Antibody Fv variants against the sporulation-control protein Spo0M

The site on Spo0M, a sporulation-control protein from Bacillales, posed a problem of mixed chemistry. It consisted mostly of β-strands, where isoleucine, leucine and methionine lay among polar and charged residues. A binder to such a surface has to cover the hydrophobic groups without leaving buried polar ones unpaired. All structures and outcomes here were computed, and none came from an experiment.

Target sequence: MILRKYMSLLGVGSATIDLILPKETYYPGEFIEGIFMIKGGTVDQQIKRIECDLVMTDLTNGNEKVIDTTTILTSKLIQSEESDQLTFTFKLADYIPTSSDERSYRFKTRLTFNEGVESKDQDIIQIISK

Starting Fv: VH: QLQLQESGPGLVKPSETLTLTCTVSGGSVSGSGDLWVWIRQPPGKGLEWIGHIINKEVTGYNPSLKSRVTVSVDTSKNQFSLKLNSVAATDTALYYCARNDIRLAFGDFDIWGQGTLVTVSS VL: QSALTQPASVSGSPGQSITISCTGTSSNVGRPNSVSWYQQHPGKAPELMIYKVSERASGVSDRFSGSKSGNTASLTISGLQAEDEADYYCSSVDGNVRSVFGGGTKLTVL

The predicted pose of the binder on its target:
Amino acid sequence: MILRKYMSLLGVGSATIDLILPKETYYPGEFIEGIFMIKGGTVDQQIKRIECDLVMTDLTNGNEKVIDTTTILTSKLIQSEESDQLTFTFKLADYIPTSSDERSYRFKTRLTFNEGVESKDQDIIQIISK
Amino acid sequence: QLQLQESGPGLVKPSETLTLTCTVSGGSVSGSGDLWVWIRQPPGKGLEWIGHIINKEVTGYNPSLKSRVTVSVDTSKNQFSLKLNSVAATDTALYYCARNDIRLAFGDFDIWGQGTLVTVSS
Amino acid sequence: QSALTQPASVSGSPGQSITISCTGTSSNVGRPNSVSWYQQHPGKAPELMIYKVSERASGVSDRFSGSKSGNTASLTISGLQAEDEADYYCSSVDGNVRSVFGGGTKLTVL
């Protein structure tokens, strides 16, 4: 019991987060909807926040830029072995450049617990013209 | 085209467990982006959301029923099911299964079964 | 969880317009794109009419329109016809992916 709690403070056996997006392809200005699926770890953990960044990668040089972020502040307790869900919503900027051979986009999700331990997830999307 | 059909008993005794099954045809119960939903309508009353399942494992339930309800998926039979424990007369209702295609929006139930009447009586 | 508030009944004459209201909270109806509307004829399953507050489902007449102000959504049916006589339900989804229906509105066409 004590060892499991210590391992969770190091991120071992911590709760996990997965962003479920029902499609991969979006238009500029679209309102993206999805679900954060949270699975409890080996001990109970108090969630502090969920952050989800839209990250653009310049494929010509590998540089990354956070285009926009959504944050959920919560003190929700996720019990050991429990599953839970939260809605995800994200508005793409009306003039966001489309995906190309030189530009890619992904959501980068970070679940932070009160103790500062983090759980992460990534999801690639395509932004196309109408 | 995707179709849903409820099946199960029409009569259940008080304190017993109600089990209903929804058969999915023209699509897969394992498809991403689908919430599989149970909704009921008691006699003379409106619609009541019972709960749903997504990705075969992530469930959400009406808080008033959460202690008694389970929704599950059987991929081998292409079905999802409702189990309601300890039924009472107030659980008498027309039970629907439905689909929410979350690629469009959450909470929009675009495909419904025909409904099956369940009566709870001694 | 509390049902969304709808009037129990509304009525109108053929050719008129009617509006059905649906009041919830900032946690459900007040959220963007969180409202849908259903038509139910006697003995039939409900049918999706409007989703995302104002988008018509496939095959739904442009006589049906939806809107929202604050925590109150509205369904407007213009050019009322006899076949519009039915029960109408709104629904909304909250931030925990929990759905709730309104109590329903019986539309009578006189």

Binder residues are labelled heavy or light and numbered sequentially along each chain. Each round was built on, and compared with, the best design so far, called the reference. The first reference was the starting Fv, which could not be placed reliably on the target.

Round 1 combined heavy R103F in CDR-H3 with light V97W in CDR-L3, at positions with no assignable contacts. The variant ranked worse and was dropped. Its placement was also uncertain, so the structure offered no explanation.

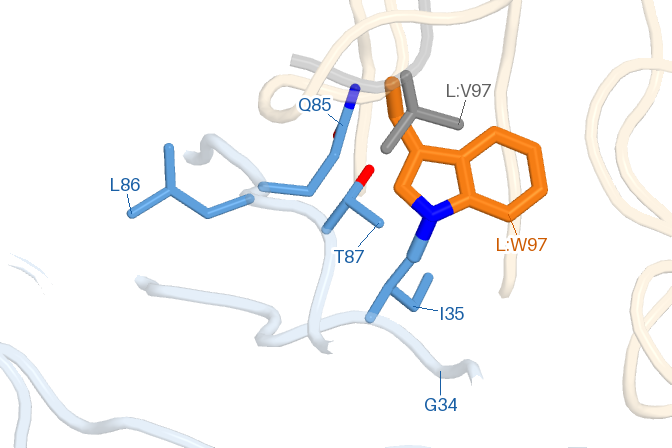
Light V97W is shown with target I35, Q85, L86 and T87, with the old side chain gray, the new one orange and target residues blue. Each close-up shows one of several predicted models, with close polar atoms joined by dashes; some don't hold up in repeat predictions, and the text doesn't count them.

Round 2 tried heavy R103W and light V97T, replacing the same arginine and valine. The pair was predicted to be deleterious. No dependable binding mode emerged, and the two effects could not be separated.

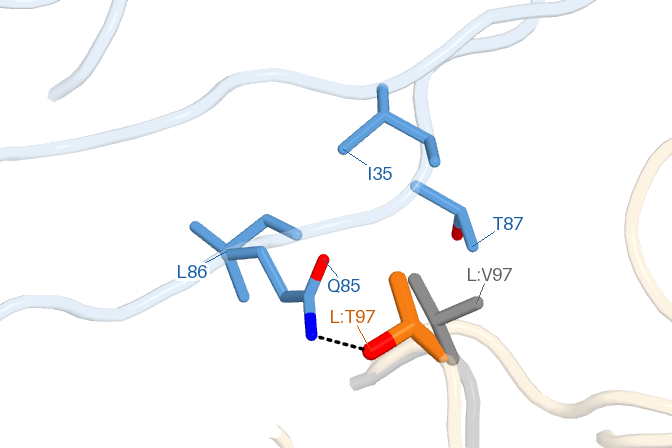
Light V97T is shown with target I35, Q85, L86 and T87.

Round 3 paired heavy V58L in CDR-H2 with light V97S, replacing two valines whose partners were unknown. This was computed to be unfavorable. The complex remained ill defined, and the starting Fv stayed the reference.

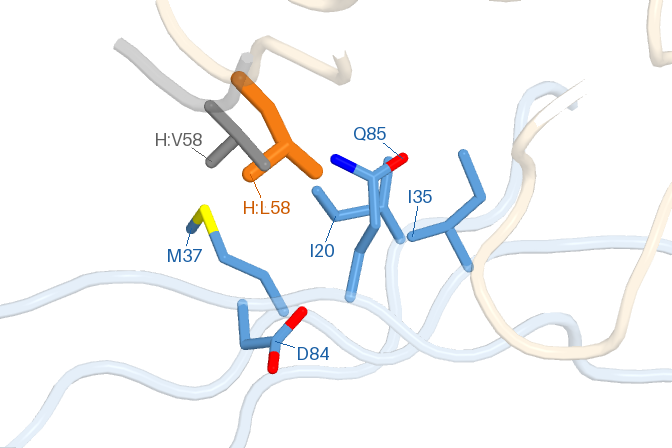
Heavy V58L is shown with target I20, I35, M37 and Q85.

Round 4 introduced heavy S32R in CDR-H1 and heavy V58S, again at positions without defined contacts. The variant ranked far better and became the reference. The Fv now took a clear position on the target. Heavy R32 formed a salt bridge with target E24, hydrogen-bonded to the backbone of target L21 and lay against target P22. Heavy S58 rested on target M37 and made both side-chain and backbone hydrogen bonds with target Q85. These directional bonds plausibly fixed the orientation, though neither mutation could be credited alone.

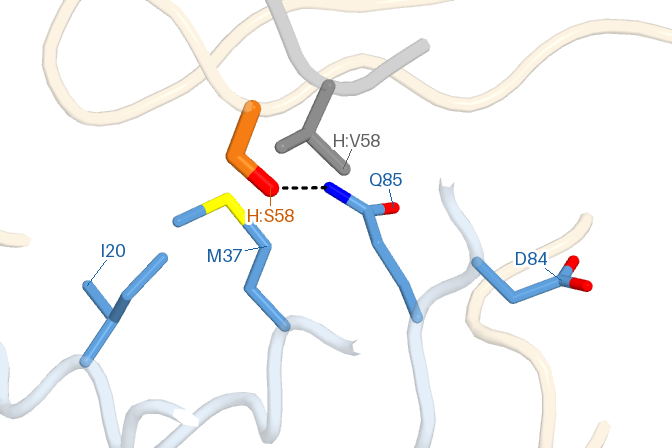
Heavy V58S is shown with target I20, M37, D84 and Q85.

Round 5 made heavy F106M in CDR-H3 and light D94N in CDR-L3. The phenylalanine had covered target E33, G34, I35 and T87, while the aspartate only grazed target T87. The pair was predicted to be neutral and was not kept. Methionine retained those contacts except target E33, and the asparagine stayed marginal. Heavy N55 gained target M37, while heavy I54 left target I35 and heavy E57 lost its salt bridge to target K39. An aromatic ring seemed dispensable at heavy 106.

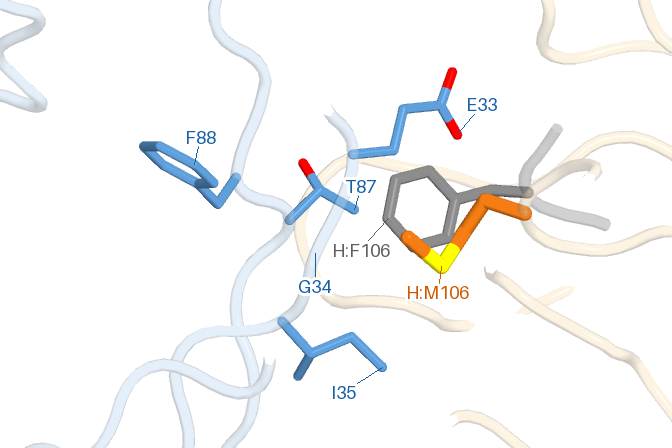
Heavy F106M is shown with target E33, G34, I35 and T87.

Round 6 tested heavy R103L alone, where the arginine had leaned on target P22. It ranked about the same, leaving the reference unchanged. Leucine touched target P22 and K23, heavy R32 slipped off that proline, and heavy L35 replaced heavy I54 against target I35. Heavy 103 probably contributed nonpolar contact more than charge.

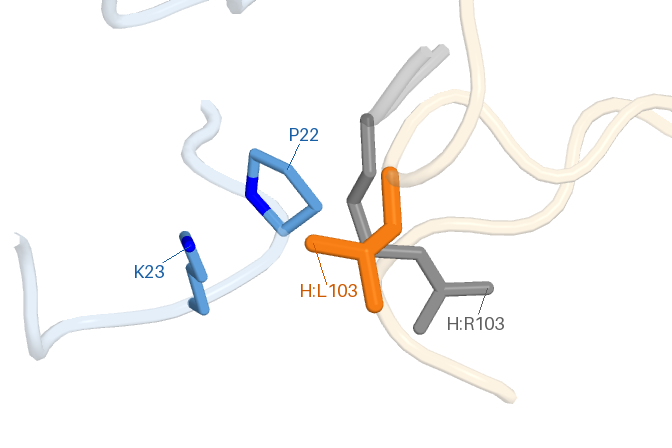
Heavy R103L is shown with target P22 and K23.

Round 7 combined heavy R32Y with light V97Q. The arginine had engaged target L21, P22 and E24, and the valine had nestled against target I35, Q85, L86 and T87. The variant was expected to be a far weaker binder, and it no longer had a reliable placement. Losing the arginine's charge or putting a polar amide in a partly hydrophobic spot could each have been responsible.

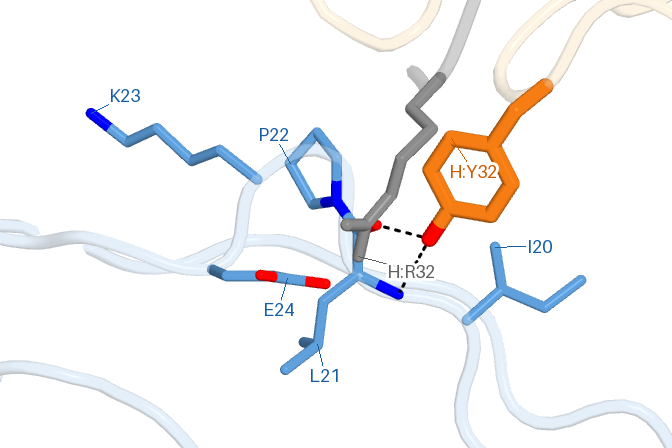
Heavy R32Y is shown with target I20, L21, P22, K23 and E24.

Round 8 made heavy R103W by itself, changing the residue beside target P22. It was predicted to destabilize the complex greatly and was discarded. Tryptophan contacted target P22 and K23 and hydrogen-bonded to the proline's backbone, but heavy R32 lost its hydrogen bond to target L21, its contact with P22 and its salt bridge with E24. Since leucine had been tolerated, the bulky, rigid ring may have forced a poorer overall fit despite its local gains.

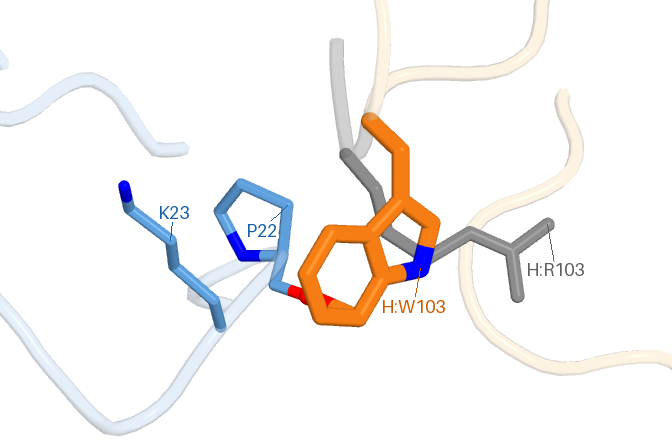
Heavy R103W is shown with target P22 and K23, with the old binder laid onto the new pose.

Round 9 made light R98N in CDR-L3, removing a positive charge that sat near the like-charged target K76. The mutation was computed to be neutral and was not carried forward. Asparagine found no lasting partner, and any repulsion it relieved was probably small.

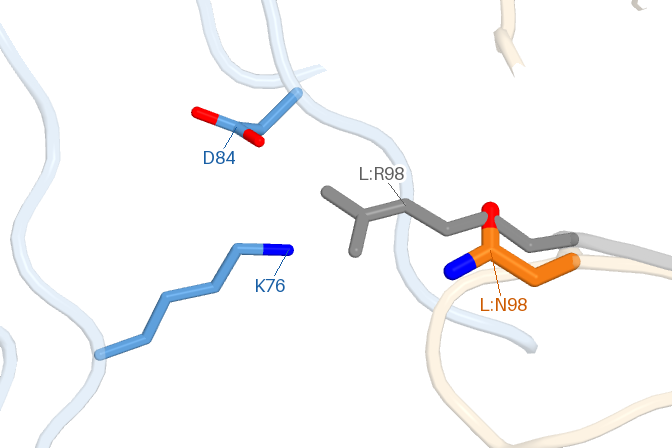
Light R98N is shown with target K76 and D84.

Round 10 tested light G95S in CDR-L3, where glycine shared a main-chain hydrogen bond with target T87. The variant ranked about level with the reference, which stayed in place. Serine kept that bond and added another to the same residue, while light R31 and P32 settled against target T87 and F31, respectively. Heavy R32 lost the same interactions as in round 8. Gains and losses may have cancelled, or those particular arginine contacts may have mattered only modestly.

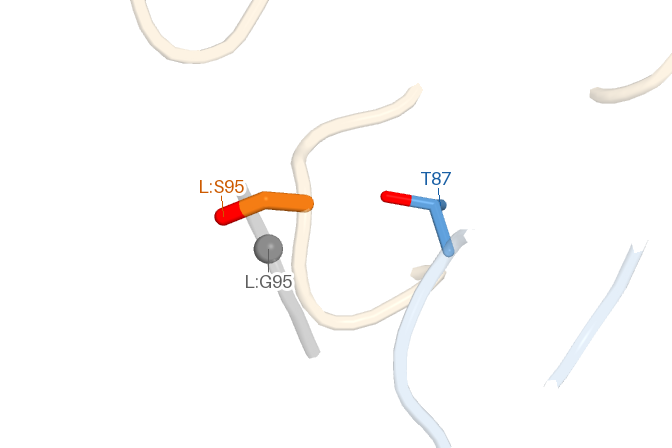
Light G95S is shown with target T87.

Round 11 made heavy I54F in CDR-H2, enlarging a residue that lay on target I20 and I35. It was predicted to leave stability essentially unchanged and was not adopted. Phenylalanine kept both contacts and reached target M37, as did heavy N55. The patch apparently had room for a ring but did not reward the extra coverage.

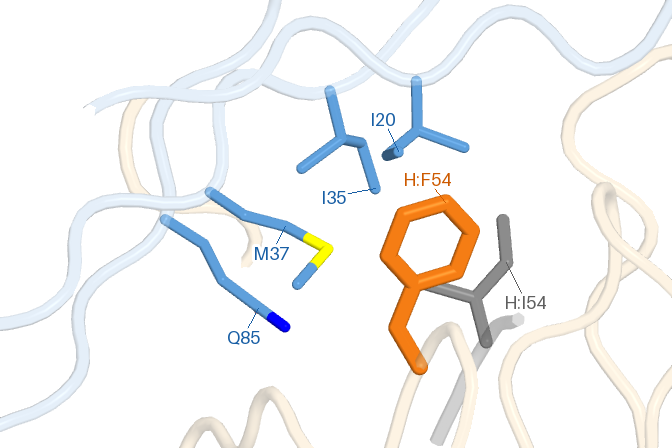
Heavy I54F is shown with target I20, I35, M37 and Q85.

Round 12 paired heavy N55V in CDR-H2 with heavy F106L. The asparagine had touched target I20, and the phenylalanine target E33, G34, I35 and T87. The combination was computed to be strongly unfavorable. With no trustworthy model of the complex, this round alone could not show which mutation was responsible.

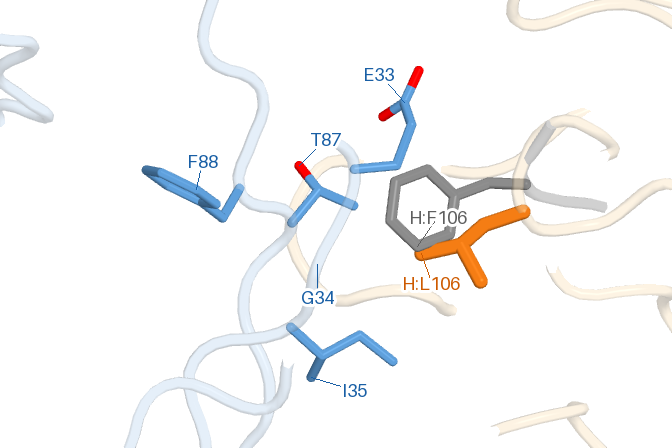
Heavy F106L is shown with target E33, G34, I35 and T87, with the variant laid onto the earlier design's pose.

Round 13 combined heavy R32N and heavy I54Y, replacing the arginine beside target L21, P22 and E24 and the isoleucine on target I20 and I35. The variant ranked far worse, and its orientation became uncertain. Because phenylalanine had been tolerated at heavy 54 and round 7 had also removed the arginine, suspicion fell on the shorter, uncharged asparagine. A cost from burying the tyrosine hydroxyl remained possible.

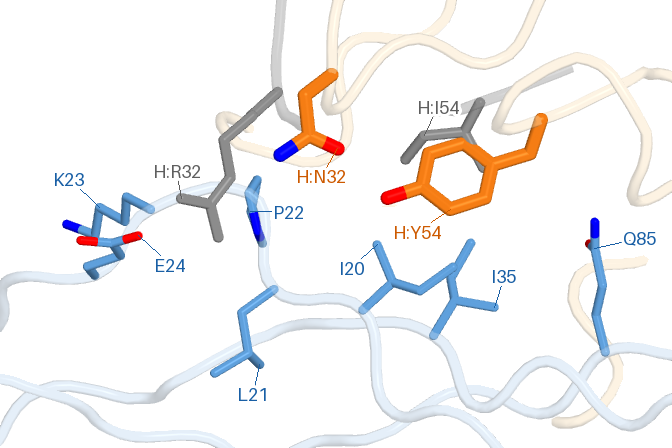
Heavy R32N and I54Y are shown with target I20, L21, P22, E24 and I35.

Round 14 tested heavy F106L alone, replacing the ring that spanned target E33, G34, I35 and T87. It was predicted to stabilize the complex greatly, and the variant became the reference. Leucine sat on target I35 and T87, and heavy L35 also closed onto target I35. Heavy R32 gave up its bonds to target L21 and E24 and its contact with P22, instead forming a salt bridge with target D18 and lying along target I20. A compact, branched side chain may have let the Fv seat in a way that phenylalanine and methionine did not. The result also pointed to heavy N55V as the liability in round 12, at least alongside this leucine.

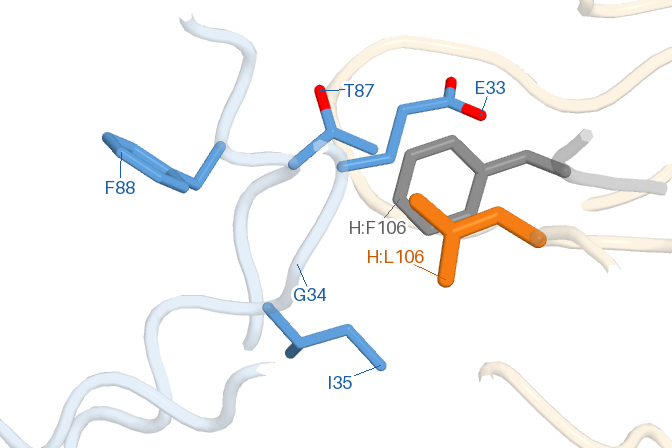
Heavy F106L is shown with target E33, G34, I35 and T87.

Round 15 combined heavy G60N in CDR-H2 with heavy D108A in CDR-H3. The glycine had only brushed target Q85, and the aspartate had no persistent target contact. The variant ranked better and became the reference. Heavy N60 lay against target Q85 and hydrogen-bonded to it, while heavy A108 remained without a partner. Heavy I102 gained target I20. Target T87 gained a backbone hydrogen bond with light D94 but lost a hydrogen bond with light R31 and its contact with light V97. The new amide pairing was a plausible source of the gain, although an indirect effect of removing the charge could not be excluded.

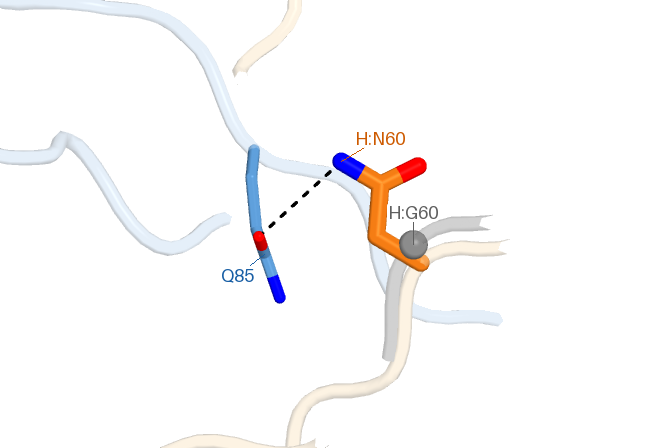
Heavy G60N is shown with target Q85.

The round 15 variant was the best overall and ranked far better than the start, with a well-defined predicted interface. It carried heavy S32R, V58S, G60N, F106L and D108A, with the light chain unchanged.

Final Fv: VH: QLQLQESGPGLVKPSETLTLTCTVSGGSVSGRGDLWVWIRQPPGKGLEWIGHIINKESTNYNPSLKSRVTVSVDTSKNQFSLKLNSVAATDTALYYCARNDIRLALGAFDIWGQGTLVTVSS VL: QSALTQPASVSGSPGQSITISCTGTSSNVGRPNSVSWYQQHPGKAPELMIYKVSERASGVSDRFSGSKSGNTASLTISGLQAEDEADYYCSSVDGNVRSVFGGGTKLTVL

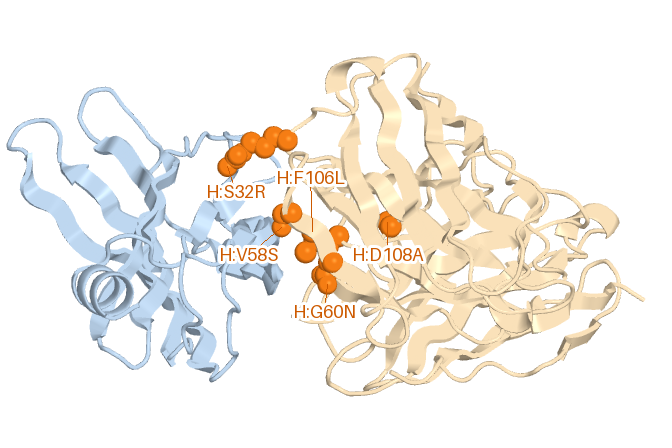
The whole final complex is shown with the target pale blue, the binder pale orange and the side chains that differ from the start as orange spheres.

Taken together, the predictions favored moderately sized aliphatic side chains over the target's hydrophobic patch. Heavy L106, heavy L35 and light V97 covered target I35, while heavy I54 and I102 covered target I20. Leucine at heavy 106 was the only gain traced to a single mutation.

Around that patch, they favored polar partners: arginine at heavy 32, within reach of target D18 or E24, and serine and asparagine at heavy 58 and 60, joining heavy H52 around target Q85. The final model also held backbone hydrogen bonds from light D94 and G95 to target T87, and a salt bridge from heavy E57 to target K39.

The predictions argued against tryptophan at heavy 103 and, less directly, valine at heavy 55. Every variant that replaced heavy R32 or light V97 also ranked worse, though each carried a second mutation. Extra contact alone was a poor guide, and the models preferred compact hydrophobic packing bordered by well-matched hydrogen bonds over added aromatic bulk.